User: The target is a bacterial MarR family transcriptional regulator.

Target sequence: MEIDKVSLLILSILQESNATRPGTGMTLREIANEVNLSADRTYALITVSRKVWAMRDMGYVTSKLKTNKADMFYISAKGKEIREVLLSEE

Starting antibody Fv, numbered sequentially along each chain: VH: QVQLVQSGAEVKETGESLNISCKVSGNSDTAYSISWVRQMPGNGLEWMGRIVPFLSRTNYRPSFQGHVTISADKSTSTAYLQWRSLKASDTAMYYCARATFYVTDSGGPYPLTDIWGQGTMVTVSS VL: EIVMTQSPLTLPVTPGAPASISCRSSQSLLYNGEINYLDWYLQKPGQSPQLLIYLASKRFSGVPDRFSGSGSGTDFTLKISRVEAEDVGVYYCMQNKRLPDFGQGTRLEIK

Structure prediction before any mutation:
């Protein structure tokens, strides 16, 4: 299964923004803003949101249950491993 | 169909600068890296470094770090290999190669290097 | 850095005969007990390299079934069941578990 550009960019944003634990997550709007600062085109919030939801379903991203606020998303251990292998260090 | 088209052959002298290019034509939604591979005359392949353009991340083999610069222009889907000061030992064929990123059914990630450019011959005379 | 050692370095073969090329790595290429990050390439005379085998044993699209890859960990083999004239060239293994390293190459020649 191929990993698309926006999905890999989202994982990198979560890792680099320290969205790596339940207490440090990012909202979909925050993720989409960061994607659009880095990407070579502009993506709609819904497009980015669908990628985040798909990665959550695959176990690469986890969400924290909201309490009157937007859901918070952070990279899972599995998501970190996928990113590290694909972007491997020296 | 995705292709990697490299810039033409170069004949240079030691101490000159050089910038060679590798244009990626095709689907821009695909996550990919571009690697540069050197093949000195009569020798095997040497991986030099790579860039992941959409992340602006570059990795170098230590022996090439500081001697070459790998960069990309995302708007033109073009990767570059650059020398500030060429040496005679830089005489070689240079290939660019694209890798895409996959996950197996068991969840294991792997890069797949499936497309190579035609090569750029660089000749450096002293 | 992972040292990749191929043998033999030159392999003369009679047309129709089998060929076998060995590749050994200085470190295990096995990931998670399941995946071996070892690819095989062929560079035909005057051409760019082309992918033959990935993940040690998977044939890339369009590669004839006379090519097969096997092995795990540090010990890998590329086999050609019946060598054809078009198979002439230099075969490289490459590790892709970390920053890639190529083997020295094996030149397959028709005797």
């Amino acid at each position: 299964m191929e990993i698309d550009k926006v999905s890999l960019l989202i994982l990198s944003i979560l890792q680099e923004s320290n969205a790596t634990r339940p207490g440090t997550g990012m909202t979909l709007r925050e993720i989409a803003n960061e994607v659009n600062l880095s990407a070579d085109r502009t993506y709609a919030l819904i497009t980015v949101s669908r990628k985040v939801w798909a990665m959550r379903d695959m176990g690469y991203v986890t969400s924290k249950l909201k309490t009157n606020k937007a859901d918070m998303f952070y990279i899972s251990a599995k998501g970190k491993e996928i990113r590290e292998v694909l972007l491997s260090e020296e | 169909q995705v292709q990697l088209v490299q810039s033409g052959a170069e004949v240079k002298e030691t101490g000159e600068s050089l910038n060679i290019s590798c244009k990626v034509s095709g689907n821009s939604d695909t996550a990919y890296s571009i690697s540069w591979v050197r093949q000195m005359p009569g020798n095997g392949l040497e991986w030099m470094g790579r860039i992941v353009p959409f992340l602006s991340r570059t990795n170098y083999r230590p022996s090439f770090q500081g001697h070459v610069t790998i960069s990309a222009d995302k708007s033109t889907s073009t990767a570059y290999l650059q020398w500030r000061s060429l040496k005679a030992s830089d005489t070689a064929m240079y290939y660019c190669a694209r890798a895409t990123f996959y996950v197996t059914d068991s969840g294991g990630p792997y890069p797949l290097t499936d497309i190579w450019g035609q090569g750029t011959m660089v000749t450096v005379s002293s | 850095e992972i040292v990749m050692t191929q043998s033999p370095l030159t392999l003369p073969v009679t047309p129709g005969a089998p060929a076998s090329i060995s590749c050994r790595s200085s470190q295990s290429l096995l990931y998670n007990g399941e995946i071996n990050y070892l690819d095989w390439y062929l560079q035909k005379p005057g051409q760019s390299p082309q992918l033959l085998i990935y993940l040690a044993s998977k044939r890339f699209s369009g590669v004839p079934d006379r090519f097969s890859g096997s092995g795990s960990g540090t010990d890998f083999t590329l086999k050609i069941s019946r060598v054809e004239a078009e198979d002439v060239g230099v075969y490289y293994c490459m590790q892709n578990k970390r920053l890639p390293d190529f083997g020295q190459g094996t030149r397959l020649e028709i005797k």

Model: All structures and verdicts here come from computed predictions, with no affinities measured.

User: The first trial swaps heavy phenylalanine 54 to histidine. In CDR-H2, Phe54 rests against target Lys5, Leu8 and Leu9. What happens?

Model: The variant is predicted to bind better and becomes the working design. His54 gives up the leucines but stays against target Lys5 and hydrogen-bonds to its backbone, which phenylalanine's ring cannot do. Heavy Thr30 and Ala31 also gain hydrogen bonds to target Glu2 and Ile3, so the polar ring probably helps seat the antibody along the target's N-terminus.

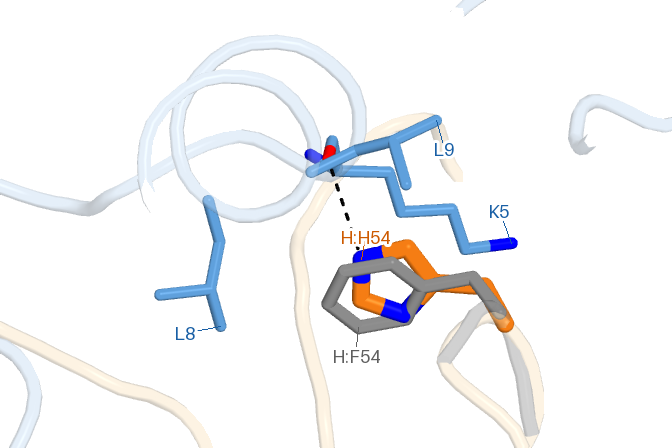
Heavy phenylalanine 54 to histidine, with the old side chain gray, the new one orange, and target Lys5, Leu8 and Leu9 blue. In every panel, a dashed line is a polar contact in that particular model; the description keeps to bonds found in a majority of the models.

User: What about heavy serine 106 to arginine? This CDR-H3 serine has no lasting contact with the target.

Model: Predicted binding is about the same, so Ser106 stays. Arginine finds no steady partner either, which probably leaves its charge with little to contribute.

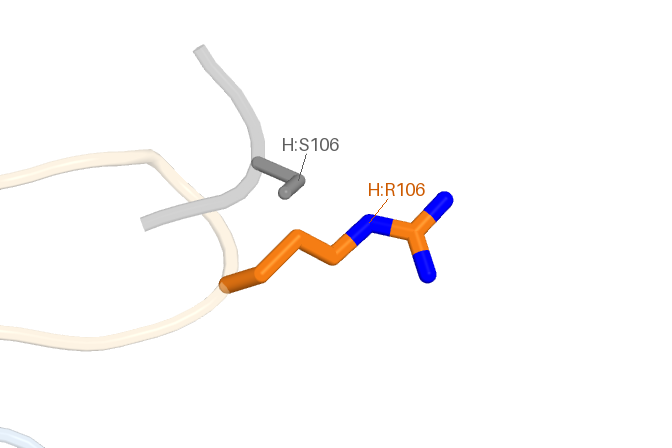
Heavy serine 106 to arginine, with no target residue close enough to draw.

User: And light tyrosine 37 to phenylalanine, in CDR-L1, where the tyrosine grazes target Val85?

Model: There is no real change in predicted binding, and Tyr37 is kept. Phe37 loses that faint contact and some heavy-chain hydrogen bonds rearrange, but the hydroxyl seems to matter little.

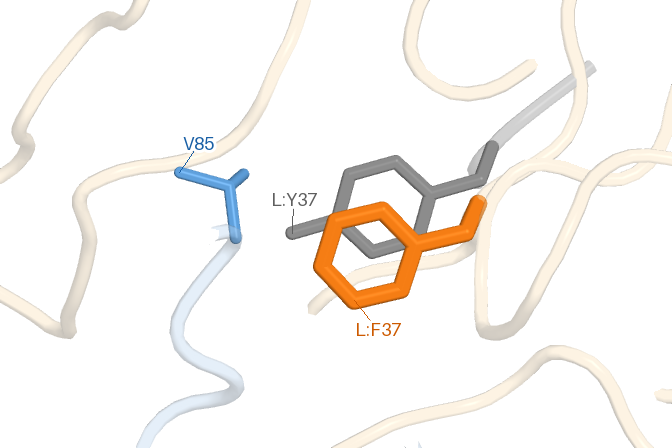
Light tyrosine 37 to phenylalanine, beside target Val85.

User: Next is heavy asparagine 59 to isoleucine. Asn59, in CDR-H2, brushes target Leu87 and Ser88.

Model: This variant is expected to bind about as well, and is set aside. Ile59 settles against target Ser88, while heavy Arg57 stops leaning on target Glu89. A small polar serine probably offers a hydrophobic side chain little reward.

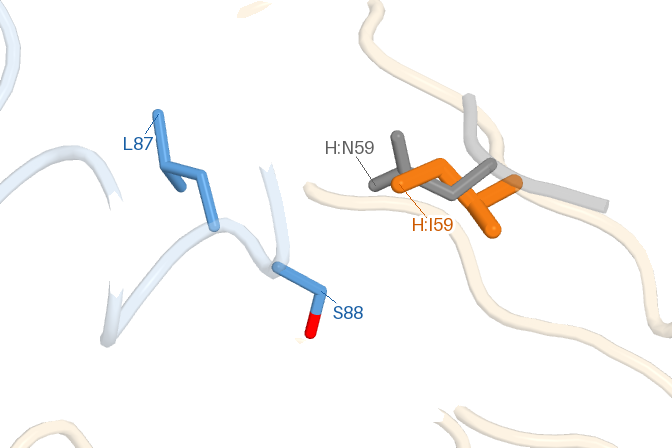
Heavy asparagine 59 to isoleucine, near target Leu87 and Ser88.

User: Heavy Pro109, in CDR-H3, sits against target Ile82, Val85 and Leu86. How does proline 109 to tryptophan fare?

Model: It is predicted to bind far worse, so proline remains. No reliable bound arrangement emerges, leaving no new contacts to describe. Proline's compact ring likely fits this hydrophobic helix face where a bulky indole cannot, and its rigid backbone may also shape the loop.

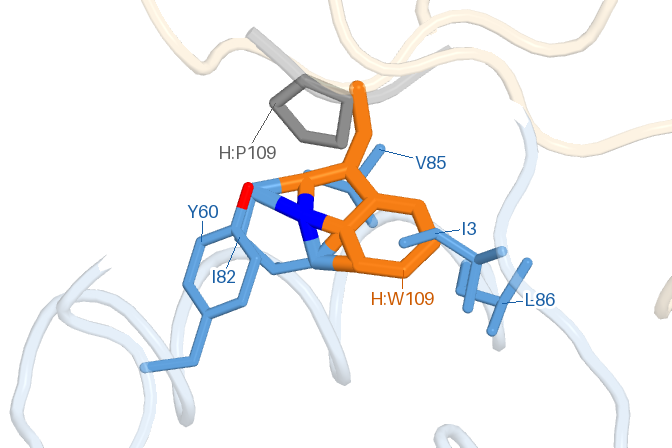
Heavy proline 109 to tryptophan, with target Ile3, Tyr60, Ile82, Val85 and Leu86.

User: In the same loop, Pro111 only skims target Leu86. What does heavy proline 111 to alanine do?

Model: With alanine, the antibody is predicted to bind better, and the swap joins His54 in the working design. Ala111 skims target Leu86 just as lightly, while heavy Val103 now reaches target Ile82. The local contacts don't explain the gain; perhaps the loop settles differently without this proline.

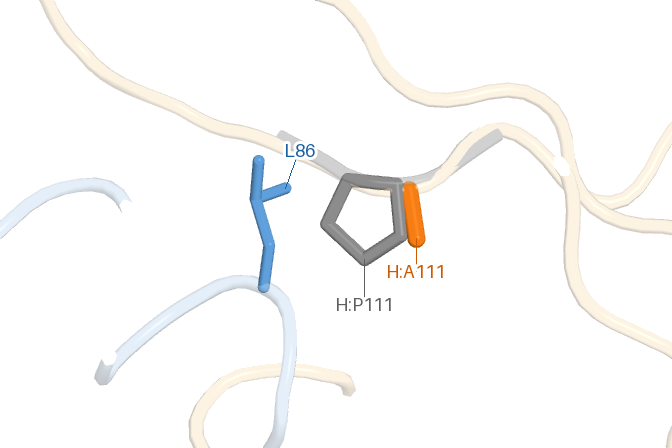
Heavy proline 111 to alanine, beside target Leu86.

User: How about light arginine 98 to lysine? Arg98, in CDR-L3, lies against target Glu90.

Model: Predicted binding holds roughly level, and arginine stays. Lys98 makes only glancing contact with target Ser88, and heavy Val103 leaves target Ile82. Neither lost contact appears essential.

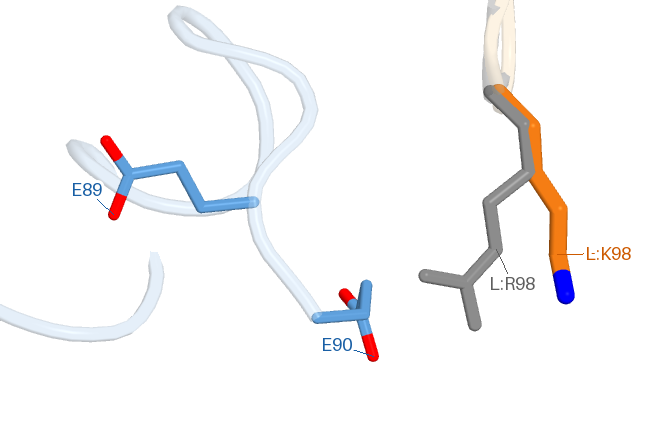
Light arginine 98 to lysine, near target Glu89 and Glu90.

User: Now take heavy histidine 54 to phenylalanine together with heavy alanine 111 to glycine. His54 touches target Lys5 and bonds to its backbone, while Ala111 skims target Leu86.

Model: The pair is predicted to bind worse, so His54 and Ala111 remain. Phe54 contacts target Lys5 and Leu8 without the hydrogen bond, and Gly111 still skims Leu86. Heavy Asp29 and Ala31 lose backbone bonds to target Lys5 and Ile3. That agrees with the first trial's preference for histidine, though glycine's flexibility may share the blame.

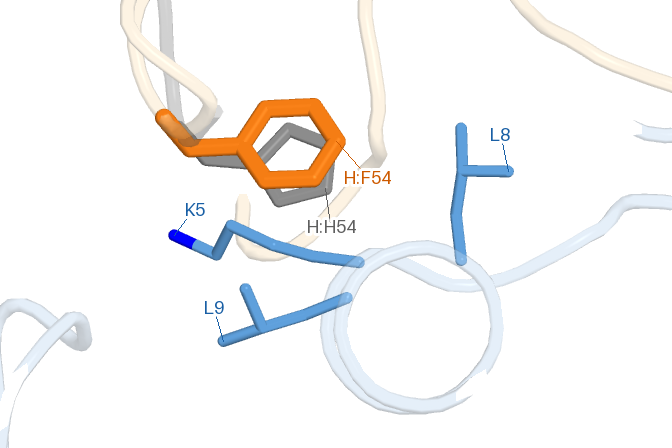
Heavy histidine 54 to phenylalanine, with target Lys5, Leu8 and Leu9.

User: What of heavy valine 103 to tyrosine? This CDR-H3 valine nestles against target Ile3 and Ile82, and its backbone bonds to that of target Met1.

Model: Tyrosine is predicted to bind worse, and valine is kept. Tyr103 preserves the backbone bond and spreads across target Met1, Ile3, Met58, Tyr60 and Ile82. Touching more need not mean fitting better: the large ring may crowd this hydrophobic spot or bury its hydroxyl without a partner.

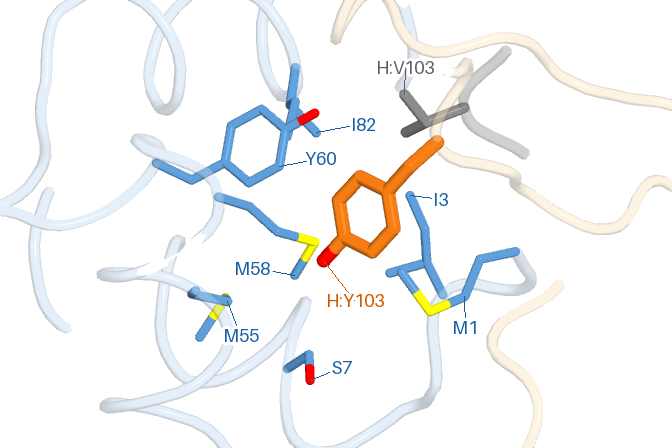
Heavy valine 103 to tyrosine, among target Met1, Ile3, Met58, Tyr60 and Ile82.

User: This trial pairs heavy tyrosine 102 to arginine with heavy tyrosine 110 to phenylalanine, both in CDR-H3. Tyr102 lies on target Met1 and Glu2, hydrogen-bonding to the latter, and Tyr110 grazes target Leu86.

Model: Together they leave predicted binding about where it was, and neither is adopted. Arg102 covers the same residues and forms a salt bridge with target Glu2, while Phe110 still grazes Leu86. The salt bridge may simply stand in for the hydrogen bond, although the two swaps could also offset each other.

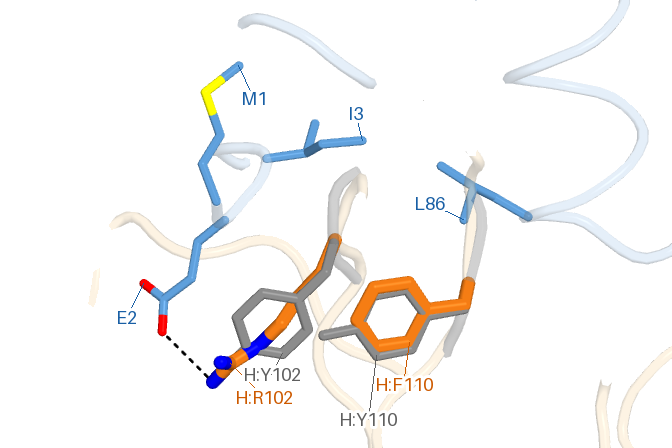
Heavy tyrosine 102 to arginine and tyrosine 110 to phenylalanine, with target Met1, Glu2, Ile3 and Leu86.

User: And heavy valine 103 to alanine with light tyrosine 31 to aspartate? Val103 has its contacts with target Met1, Ile3 and Ile82, and Tyr31, in CDR-L1, touches and hydrogen-bonds to target Glu81.

Model: This combination is predicted to bind worse and is dropped. Ala103 keeps the backbone bond to target Met1 and touches Tyr60, but loses both isoleucines. Asp31 puts a negative charge near target Glu81, which now bonds to light Asn32. Poorer packing and charge repulsion are both plausible causes, and this trial cannot separate them.

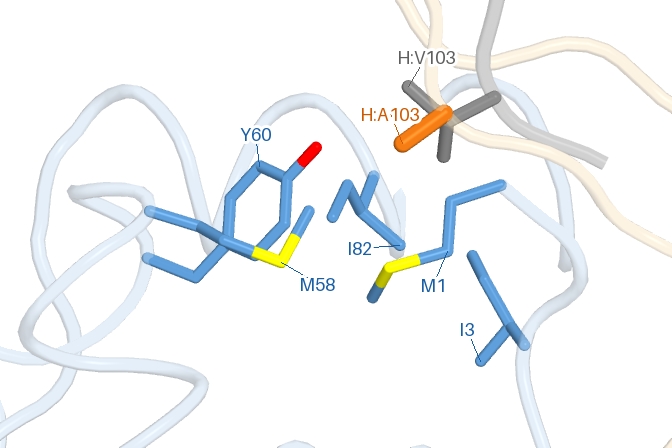
Heavy valine 103 to alanine, with target Met1, Ile3, Met58, Tyr60 and Ile82.

User: Heavy Asn27, in CDR-H1, makes no persistent target contact. What comes of asparagine 27 to glutamine?

Model: The prediction is essentially unchanged, so asparagine stays. Even with its longer reach, Gln27 does not engage the target steadily.

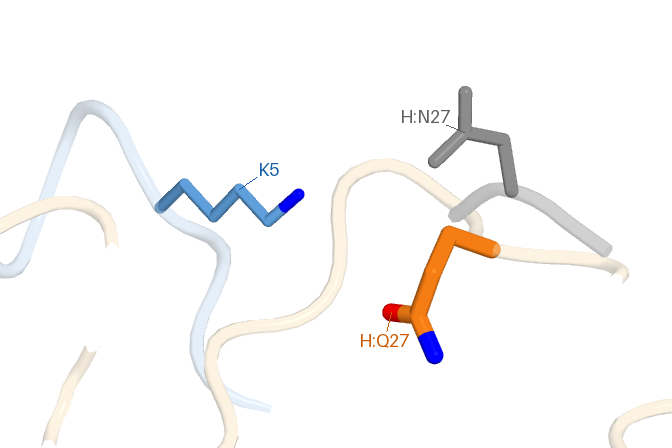
Heavy asparagine 27 to glutamine, near target Lys5.

User: What about light leucine 99 to valine, in CDR-L3? Leu99 leans on target Ser88.

Model: Valine is predicted to bind about equally well and is not taken up. The shorter side chain loses the contact, suggesting that packing on the target's tail counts for little here.

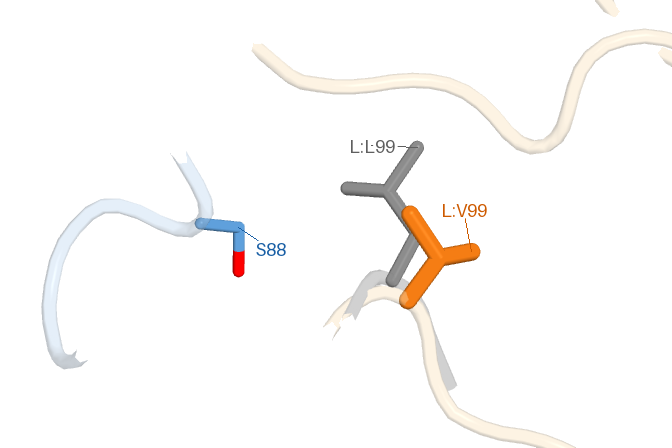
Light leucine 99 to valine, near target Ser88.

User: Next is heavy phenylalanine 101 to valine, in CDR-H3. Phe101 contacts target Ile3, Leu8 and Leu86, and pairs its backbone with Ile3.

Model: Predicted binding is much the same, and phenylalanine remains. Val101 keeps the backbone bond and the contacts with target Ile3 and Leu86, trading Leu8 for Val85. Heavy Ser33 and Arg50 also come against target Leu86. A smaller hydrophobic residue seems sufficient, perhaps because its neighbors compensate.

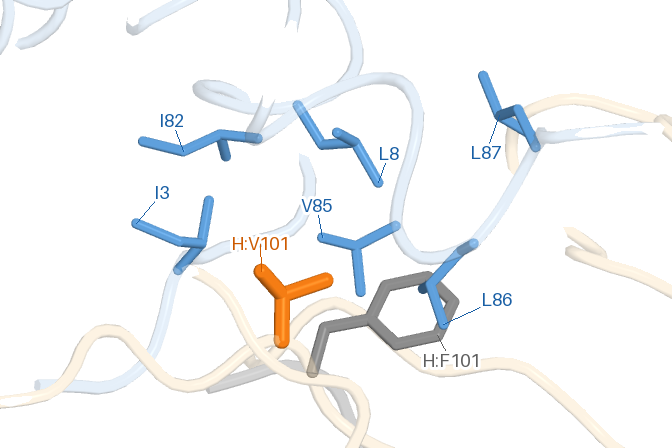
Heavy phenylalanine 101 to valine, among target Ile3, Leu8, Ile82, Val85, Leu86 and Leu87.

User: How does heavy arginine 57 to isoleucine do alongside heavy threonine 100 to serine? Arg57, in CDR-H2, forms salt bridges with target Glu16 and Glu89 but sits near target Arg83. Thr100, in CDR-H3, has no regular contact.

Model: The pair is predicted to bind better, and both swaps enter the working design. Ile57 gives up the salt bridges and rests on target Leu87, while Ser100 still makes no steady contact. Hydrophobic packing and relief from repulsion by target Arg83 may outweigh the lost charge pairs. Serine could also influence its loop, so neither swap can take sole credit.

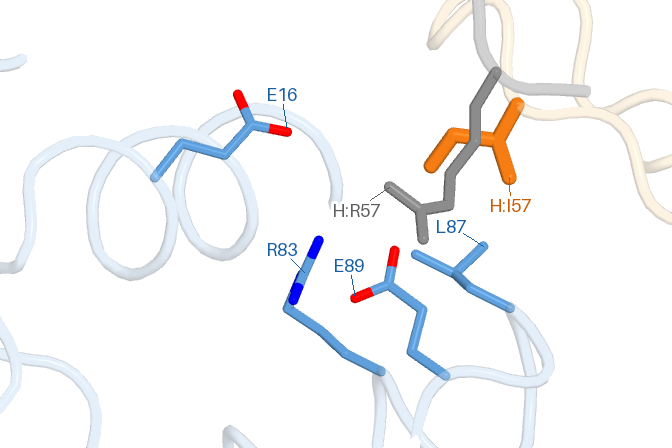
Heavy arginine 57 to isoleucine, with target Glu16, Arg83, Leu87 and Glu89.

User: And heavy valine 52 to leucine with light arginine 98 to leucine? Val52, in CDR-H2, sits on target Leu87, and Arg98 now has no stable contact.

Model: That variant is predicted to bind far worse, so both swaps are discarded. Leu52 only grazes target Leu87, and Leu98 lies against target Glu90. Heavy His54 loses its bond to target Lys5, and heavy Ala31 no longer packs there. The longer residue at heavy 52 may displace CDR-H2, but replacing a positive charge near the target's acidic tail could also hurt.

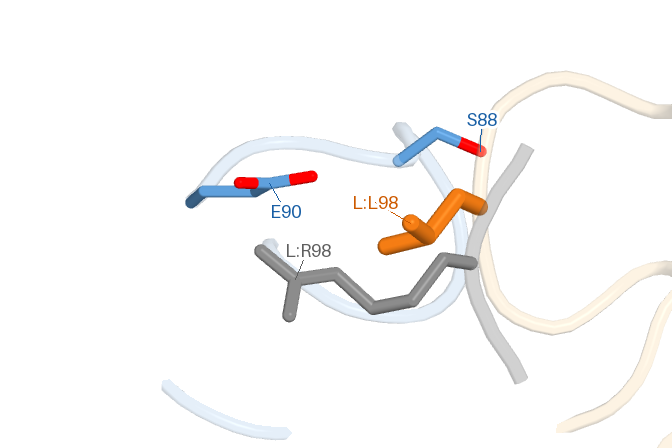
Light arginine 98 to leucine, near target Ser88 and Glu90.

User: Which design comes out best overall?

Model: The one carrying heavy phenylalanine 54 to histidine, arginine 57 to isoleucine, threonine 100 to serine and proline 111 to alanine, with the light chain unchanged. It is predicted to bind far better than the start, and its modelled interface is confident.

Final sequences: VH: QVQLVQSGAEVKETGESLNISCKVSGNSDTAYSISWVRQMPGNGLEWMGRIVPHLSITNYRPSFQGHVTISADKSTSTAYLQWRSLKASDTAMYYCARASFYVTDSGGPYALTDIWGQGTMVTVSS VL: EIVMTQSPLTLPVTPGAPASISCRSSQSLLYNGEINYLDWYLQKPGQSPQLLIYLASKRFSGVPDRFSGSGSGTDFTLKISRVEAEDVGVYYCMQNKRLPDFGQGTRLEIK

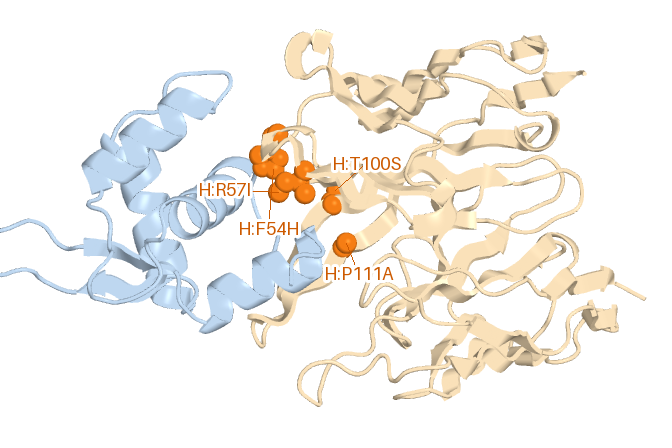
The whole final complex, with the target pale blue, the antibody pale orange, and side chains that differ from the start as orange spheres.

User: So what does this target want from a binder?

Model: The predictions favor hydrogen bonds along the target's N-terminus and well-sized hydrophobic side chains against its helices. Heavy residues 28 to 31, 101 and 103 bond to the stretch from target Met1 to Lys5, mostly through backbone atoms, and heavy 54 is best as a histidine that can join them.

On target Ile82, Val85 and Leu86, they favor compact proline at heavy 109, with alanine nearby at 111. Heavy 103 suits a medium hydrophobic residue such as valine, while heavy 101 accepts phenylalanine or valine. Target Leu87 is covered by heavy Val52, Leu55 and Ile57, the last favored in combination with Ser100. Light Tyr31 supplies a hydrogen bond to target Glu81.

The predictions argue against bulky aromatics at heavy 103 and 109. Less certainly, because these came in pairs, they disfavor alanine at heavy 103, an acid facing target Glu81, and leucine at heavy 52 or light 98. The swaps tried at heavy 27, 59 and 106 and light 37 and 99, where contact is light or absent, bring little predicted change.